User: What is the target, and where does the binder sit?

Reply: The target is the flagellar protein FliT from Alteromonadaceae. The site is a long helical surface mixing hydrophobic and charged side chains, and a 76-residue minibinder lays two helices against it. All structures and binding effects here are computed estimates, untested by experiment.

User: Here is the target: MKKNELNHALTPEPLRSINQEIAELLEQEDDGQKYAQLLGLVESRDNIIQSHLNALDGEPRRHFAEQELEVNNRLMEMAQSLLKSAKQDVTQFVRSQAAIKKYK

And the starting binder: MSEEEEEEAIELFKEALKMDVKGQMGLVLGIIIDPEEALEYLKEDFRNFYSEFLPEEIIDEVVEEVFEKVMEEEEQ

Structure prediction before any mutation:
């Protein structure tokens, strides 16, 4: 659970659950769908974070935002290599379609 | 590289960028009080992450678009 840096002492339980799903996804082999699956989990994670921020005020809200910004930056760094893979997949797909167009 | 292939890749990365901006924006506004300062922070941040995938002009445009939409919703 505390093997990755997505969870902290202040992480609420719904956020801990989604962070665990992300950590499990990142440990899997990339079958070409990992970035798309990660994006869906990150969207859910962002919704949970926003709901939690709305329930906080003052210094607790600011403190939570500071901690979660560091986590978000780390997630974006981890996702960068997957984004490069998705770019390569799109490029190959488009070239395949160009070849098919010749048969029209 | 064909123009069509590059346009499709750009659209893929623009959609990814929009989601990242929405997620990051809520946190940054919880830390940086001045909206203009927050917007500039977001632009610099996303230029660093997305410069390999998107032209800087497109990054700035998407960040501004998402920022304006979210701020408009808050103002009611």
């Amino acid at each position: 659970m505390k093997k990755n840096e997505l969870n902290h002492a202040l992480t609420p339980e719904p956020l801990r659950s989604i962070n665990q799903e992300i950590a499990e996804l990142l440990e899997q082999e990339d079958d070409g769908q990992k970035y798309a699956q990660l994006l869906g989990l990150v969207e859910s994670r962002d919704n949970i974070i926003q709901s939690h921020l709305n329930a906080l005020d003052g210094e607790p809200r600011r403190h939570f935002a500071e901690q979660e910004l560091e986590v978000n930056n780390r997630l974006m760094e981890m996702a960068q290599s997957l984004l490069k893979s998705a770019k390569q997949d799109v490029t190959q797909f488009v070239r395949s379609q160009a070849a098919i167009k010749k048969y029209k | 590289m064909s123009e069509e292939e590059e346009e499709e890749a750009i659209e893929l990365f623009k959609e990814a960028l929009k989601m990242d901006v929405k997620g990051q924006m809520g946190l940054v506004l919880g830390i940086i009080i001045d909206p203009e300062e927050a917007l500039e922070y977001l632009k610099e941040d996303f230029r660093n992450f997305y410069s390999e995938f998107l032209p800087e002009e497109i990054i700035d445009e998407v960040v501004e678009e998402v920022f304006e939409k979210v701020m408009e919703e808050e103002e009611q």

What happens with I31M, F46K and E52F?

Reply: This mutant is predicted to bind worse than its parent, the best design so far, which here is the start. On helix 1, Met31 keeps the packing but loses a backbone hydrogen bond to the target's Arg62. On helix 2, Lys46 gives up the target's Met76, and Phe52 trades a salt bridge to its Lys84 for packing. Any of these could contribute.

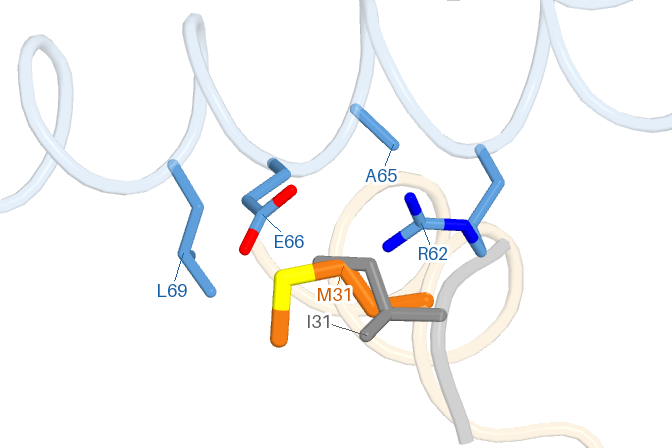
I31M beside Arg62, Ala65, Glu66 and Leu69, with the old side chain gray, the new orange and target residues blue. Dashes in these pictures mark polar contacts in a single prediction; the description keeps to bonds found in a majority of the models.

User: How about G30R with Y50F?

Reply: The calculation disfavors the pair. Arg30 on helix 1 forms a salt bridge with the target's Glu43, and Phe50 on helix 2 meets its Lys87, Val90 and Thr91. These contacts belong to a different pose, so they aren't simple additions to the old interface.

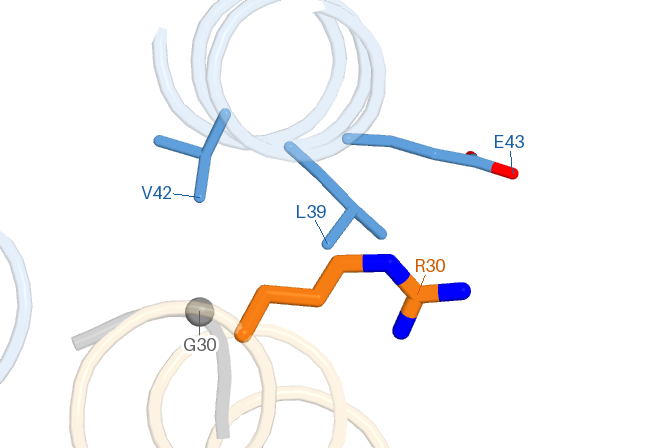
G30R near the target's Leu39, Val42 and Glu43, with the old binder laid onto the new pose.

User: And E8L, F13Y and L27F, all on helix 1?

Reply: That gives a poorer predicted binder. Leu8 adds the target's Val90 and Phe27 adds its Leu53, but Tyr13 loses its Lys87, and the binder's Val28 leaves target Leu69. The added bulk may disturb neighboring packing.

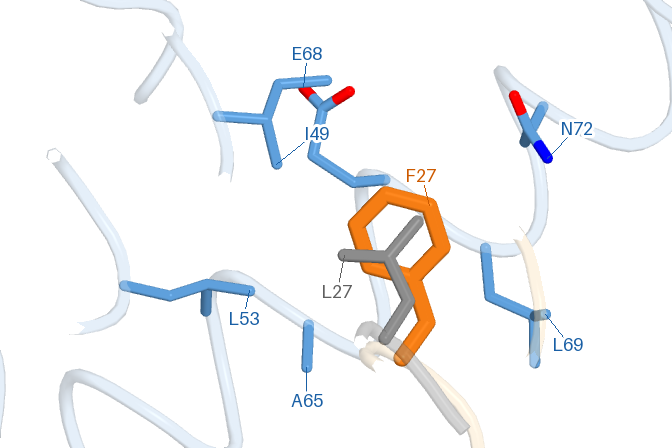
L27F among the target's Ile49, Leu53, Ala65, Glu68, Leu69 and Asn72.

User: What do E8A and L27I do?

Reply: They are predicted to boost binding, and this mutant becomes the parent. Ile27 keeps leucine's target partners: Ile49, Ala65, Glu68, Leu69 and Asn72. Ala8 only grazes the target's Val94, where glutamate packed, while the binder's Met1 and Ala9 gain target Lys87 and its Leu12 gains Leu83. A small, helix-friendly alanine may let this end settle closer, though neither substitution is isolated.

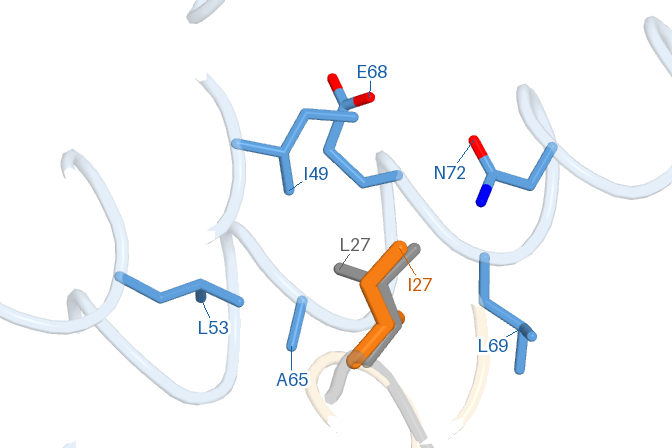
L27I with the target's Ile49, Leu53, Ala65, Glu68, Leu69 and Asn72.

User: What about F13V, G30N and F53M?

Reply: Predicted binding is about unchanged, so the parent stays. Val13 keeps the target's Lys87 but loses its Leu83, while Asn30 reaches its Leu53 and Arg61, more than glycine managed. On helix 2, Met53 preserves phenylalanine's packing on target Leu83 and Lys84. Gains and losses may cancel.

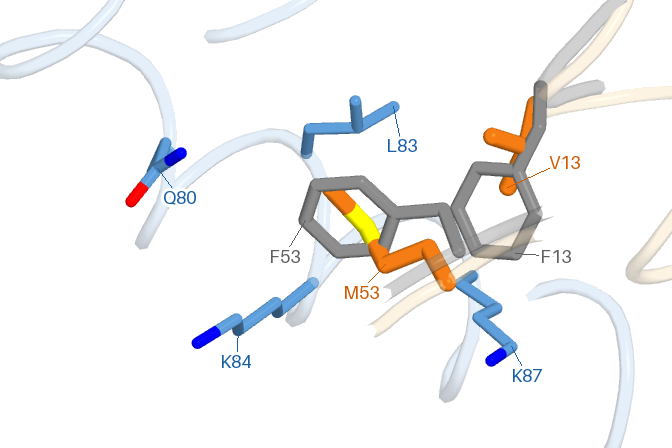
F53M and F13V around the target's Gln80, Leu83, Lys84 and Lys87.

User: How do E5L and G23A fare?

Reply: They are computed to be strongly unfavorable. Early in helix 1, Glu5 packs on the target's Thr91, Val94 and Arg95 and pairs with that arginine's charge. Leucine cannot form the salt bridge and hardly makes contact. That loss plausibly outweighs Ala23's new packing on target Asp46.

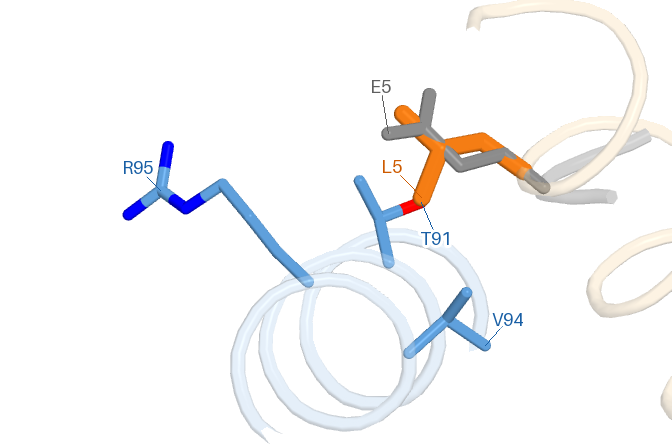
E5L facing the target's Thr91, Val94 and Arg95.

User: What if the substitutions are E5N and I31V?

Reply: The mutant is predicted to bind much worse. Asn5 is polar but short and neutral, and holds no lasting target contact. Val31 gains a backbone hydrogen bond to the target's Arg62 but no longer reaches its Leu69. Both ends of helix 1 appear to lose grip.

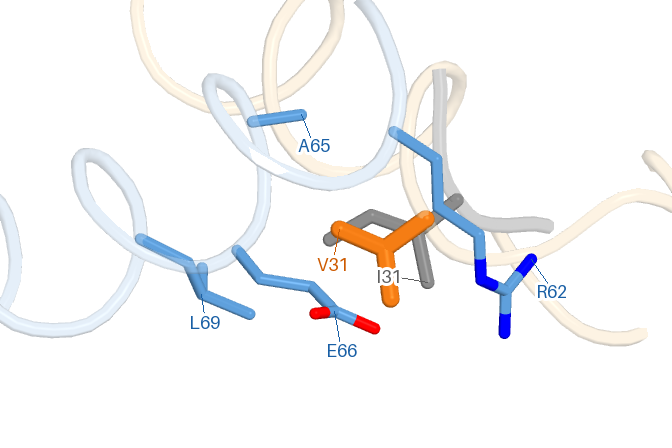
I31V near the target's Arg62, Ala65, Glu66 and Leu69.

User: And A8F with Q24S?

Reply: These are predicted to diminish binding. Phe8 packs on the target's Val90 and Val94, but the binder's Glu5 and Leu12 lose contacts, perhaps because the ring props the helix away. Midway along helix 1, Ser24 keeps glutamine's hydrogen bond to target Asn72 and drops the one to Asn73.

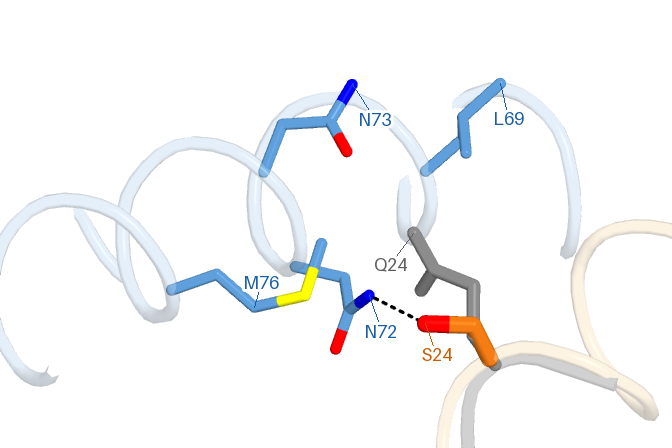
Q24S beside the target's Leu69, Asn72, Asn73 and Met76.

User: What comes of E5L, A8W and F53A?

Reply: This is a far poorer predicted binder. Leu5 touches the target's Val94 but lacks the Arg95 salt bridge, and Trp8 finds no stable partner despite its size. Ala53 is too short to keep phenylalanine's packing on target Leu83 and Lys84.

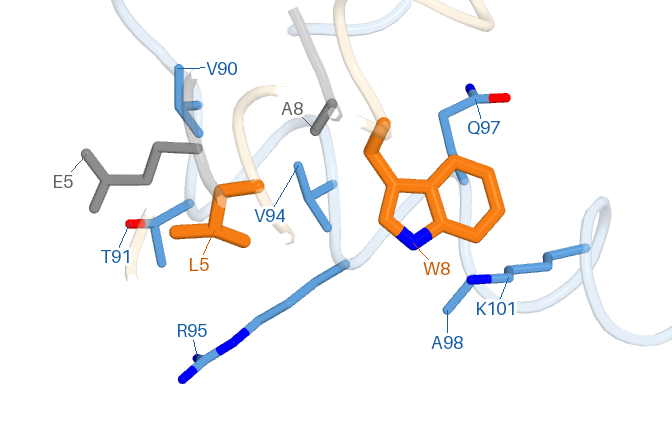
E5L and A8W near the target's Val90, Thr91, Val94 and Arg95.

User: How about F49A and Y50D on helix 2?

Reply: The calculation strongly disfavors them. Phe49 covers the target's Asn73, Met76 and Glu77, and Tyr50 rests on its Leu83. Removing both rings loses that packing, and a hydrogen bond from Asp50 to target Gln80 seems a poor replacement.

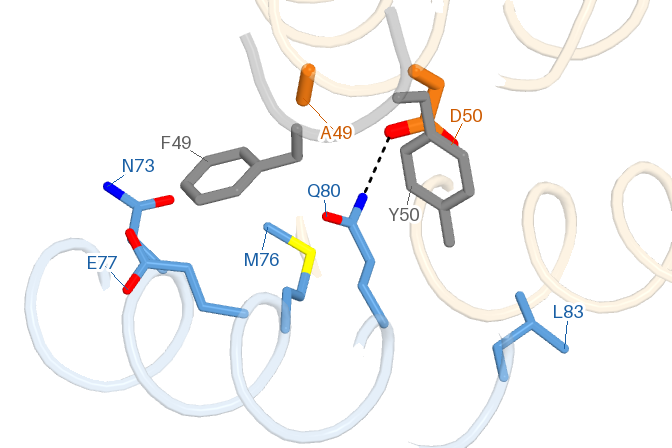
F49A and Y50D across from the target's Asn73, Met76, Glu77, Gln80 and Leu83.

User: What do A9M and F53V give?

Reply: A mutant predicted to bind worse. Met9 on helix 1 adds the target's Val90, and Val53 keeps its Leu83 while swapping Lys84 for Lys87. The binder's Leu12 loses target Leu83 and Ala86, but other residues gain partners, so the contacts don't clearly explain the result.

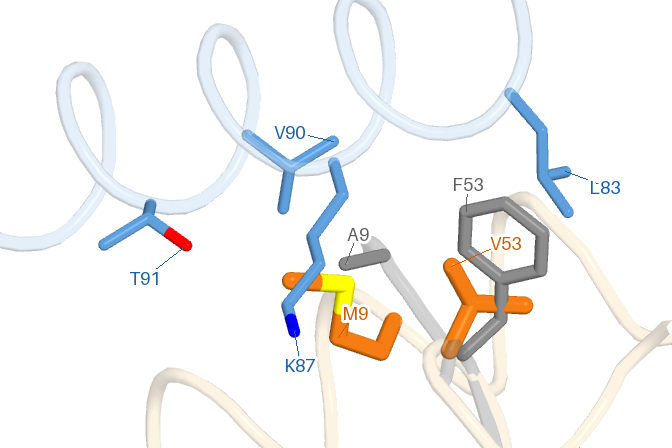
F53V and A9M by the target's Leu83, Lys87, Val90 and Thr91, with the old binder laid onto the new pose.

User: And G23R, Q24S and D45N?

Reply: The set is computed to be favorable and becomes the parent. Where Gly23 made little contact, arginine packs on the target's Val42 and Asp46 and hydrogen-bonds to its Asn72, as Ser24 also does. On helix 2, Asn45 and the unchanged Tyr41 gain hydrogen bonds to target Asn73. This polar network may explain the gain. Q24S also appears in a disfavored mutant, so its own contribution is unclear.

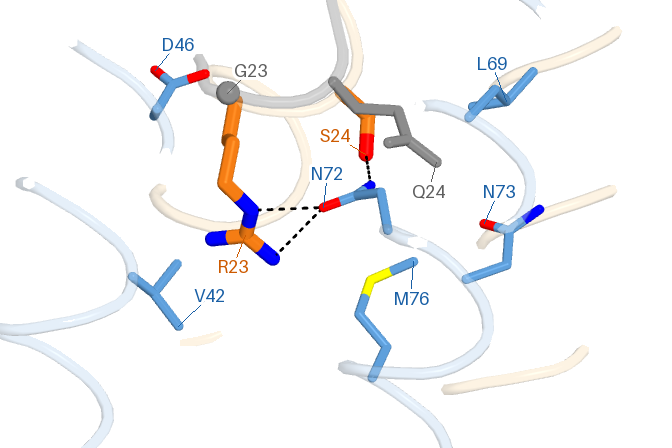
Q24S and G23R with the target's Val42, Asp46, Asn72 and Asn73.

User: What happens with F13K, D20L and I31A?

Reply: They are predicted to diminish binding sharply. Lys13 leaves the target's Leu83 and Lys87 for Val90, Leu20 on helix 1 loses aspartate's contact with target Met76, and Ala31 falls short of target Leu69. The pose shifts and the binder's Glu5 loses its packing, suggesting the damage spreads along the helix.

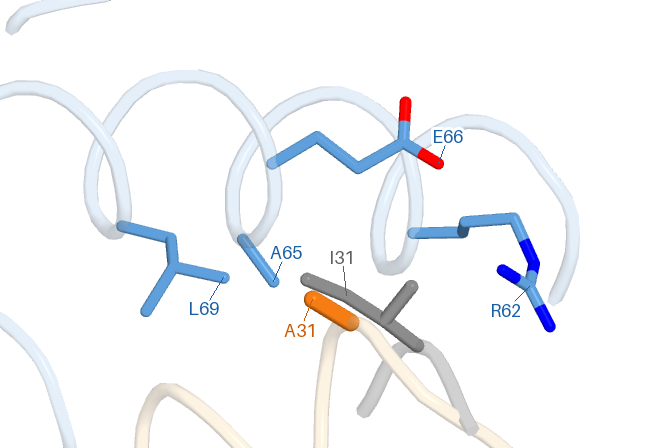
I31A near the target's Arg62, Ala65, Glu66 and Leu69.

User: What about I31T, Y50A and E52A?

Reply: This mutant is predicted to bind far worse. Thr31 retains only the target's Ala65, Ala50 gives up its Leu83, and Ala52 cannot pair with its Lys84. The salt bridge from binder Glu5 to target Arg95 also disappears, leaving several possible causes.

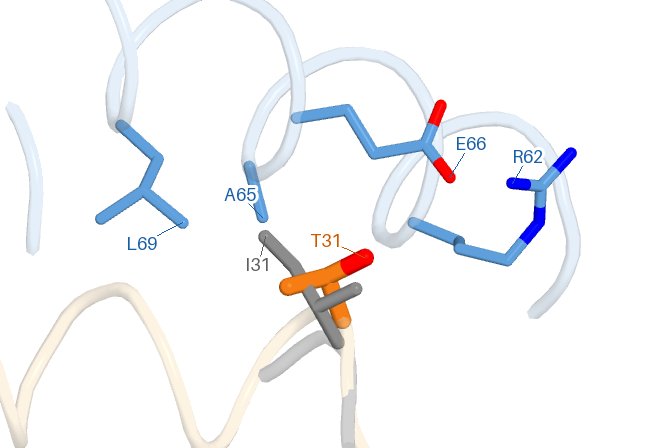
I31T beside the target's Arg62, Ala65, Glu66 and Leu69.

User: How do D20F, I27Q and Y50M fare?

Reply: They are computed to be highly unfavorable. Phe20 still meets the target's Met76, but Gln27 loses its Ala65 and Asn72, and Met50 only brushes its Leu83. Hydrogen bonds from the binder's Arg23, Gly26 and Tyr41 vanish too. A polar side chain may fit poorly in the largely hydrophobic spot that Ile27 fills.

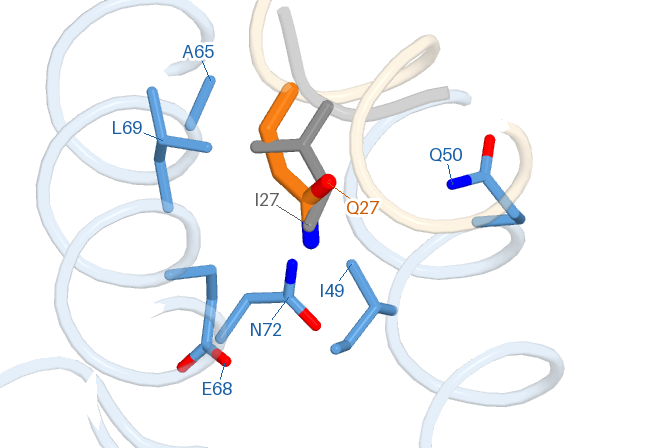
I27Q among the target's Ile49, Gln50, Ala65, Glu68, Leu69 and Asn72.

User: And S24N, I27N and V28L?

Reply: The calculation disfavors these. Asn24 adds a hydrogen bond to the target's Asn73 and Asn27 makes one to its Gln50, but position 27 keeps only Leu69 of its packing partners, and Leu28 scarcely reaches that leucine. The binder's Arg23, Gly26 and Tyr41 again lose hydrogen bonds, consistent with a nonpolar residue 27 supporting its neighbors.

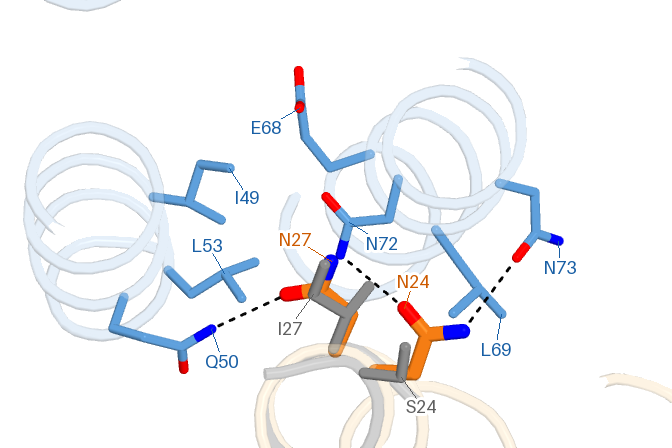
I27N and S24N near the target's Gln50, Leu69, Asn72 and Asn73.

User: What do G30N, F46M and F49W do?

Reply: They yield a better predicted binder, which becomes the parent. Unlike glycine, Asn30 packs on the target's Leu53 and hydrogen-bonds to its Arg61. Met46 stays on target Met76, and Trp49 keeps phenylalanine's partners, perhaps covering them more fully. G30N is also part of the earlier neutral mutant, so it can't take sole credit.

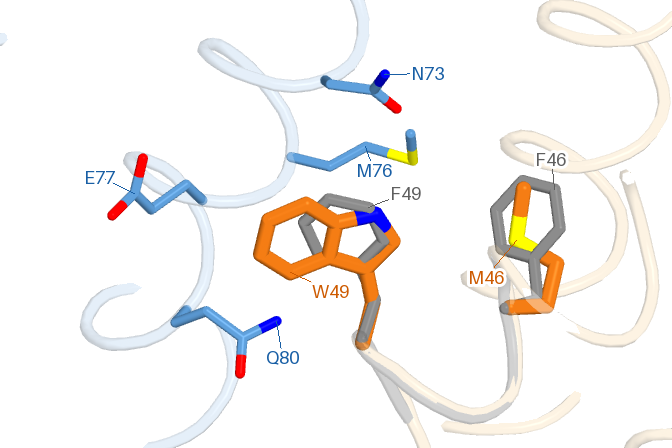
F49W and F46M against the target's Asn73, Met76, Glu77 and Gln80.

User: How about A16T, R23W and N30D?

Reply: The mutant is a much poorer predicted binder, so the parent stays. Thr16 on helix 1 trades packing on the target's Leu83 for a hydrogen bond to its Tyr35, and Asp30 gains a salt bridge with its Arg61 but loses Leu53. Trp23 packs on target Val42, Glu43 and Asp46, yet binder positions 23, 24 and 27 all lose target Asn72, which may be the main cost.

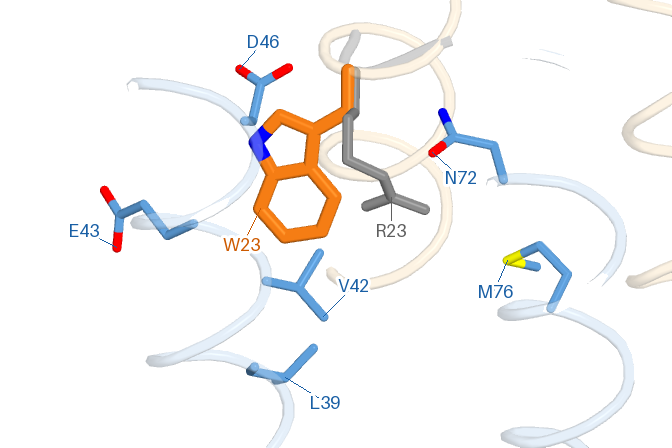
R23W with the target's Val42, Glu43, Asp46 and Asn72.

User: Which design is best overall?

Reply: The one carrying E8A, G23R, Q24S, L27I, G30N, D45N, F46M and F49W. It is predicted to bind far better than the start, with a confidently modeled interface.

Its sequence is: MSEEEEEAAIELFKEALKMDVKRSMGIVLNIIIDPEEALEYLKENMRNWYSEFLPEEIIDEVVEEVFEKVMEEEEQ

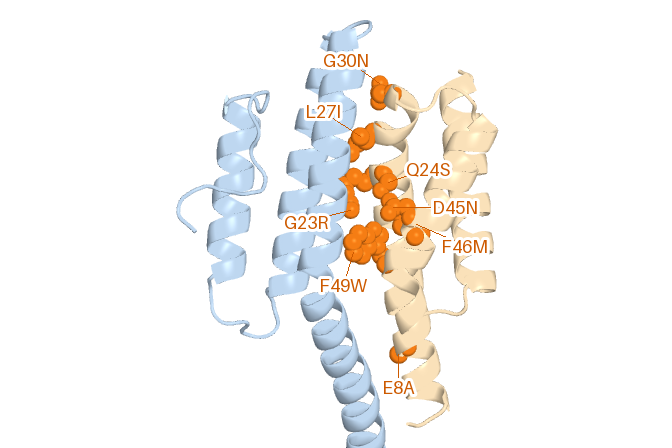
The final complex, with the target pale blue, the binder pale orange and side chains that differ from the start as orange spheres.

User: So what does this target want from a binder?

Reply: Every mutant combines substitutions, so preferences at single positions are inferences. On helix 1, the predictions favor Glu5 against the target's Arg95, a small residue at 8, and hydrophobic Leu12 and Phe13 by target Leu83 and Lys87. Further along, they favor Arg23 and Ser24 hydrogen-bonding to target Asn72, isoleucines at 27 and 31 against target Ala65 and Leu69, and Asn30 by target Arg61.

On helix 2, they favor Asn45 at the target's Asn73, Met46 and Trp49 over its Met76, Tyr50 and a large hydrophobic residue 53 on its Leu83, and Glu52 paired with its Lys84.

The calculations argue against removing the charge at binder position 5 or 52, adding bulk at 8, making 27 polar, or shrinking 31, 49, 50 or 53 to small side chains. A new contact seldom appears to pay when it comes at the expense of existing ones.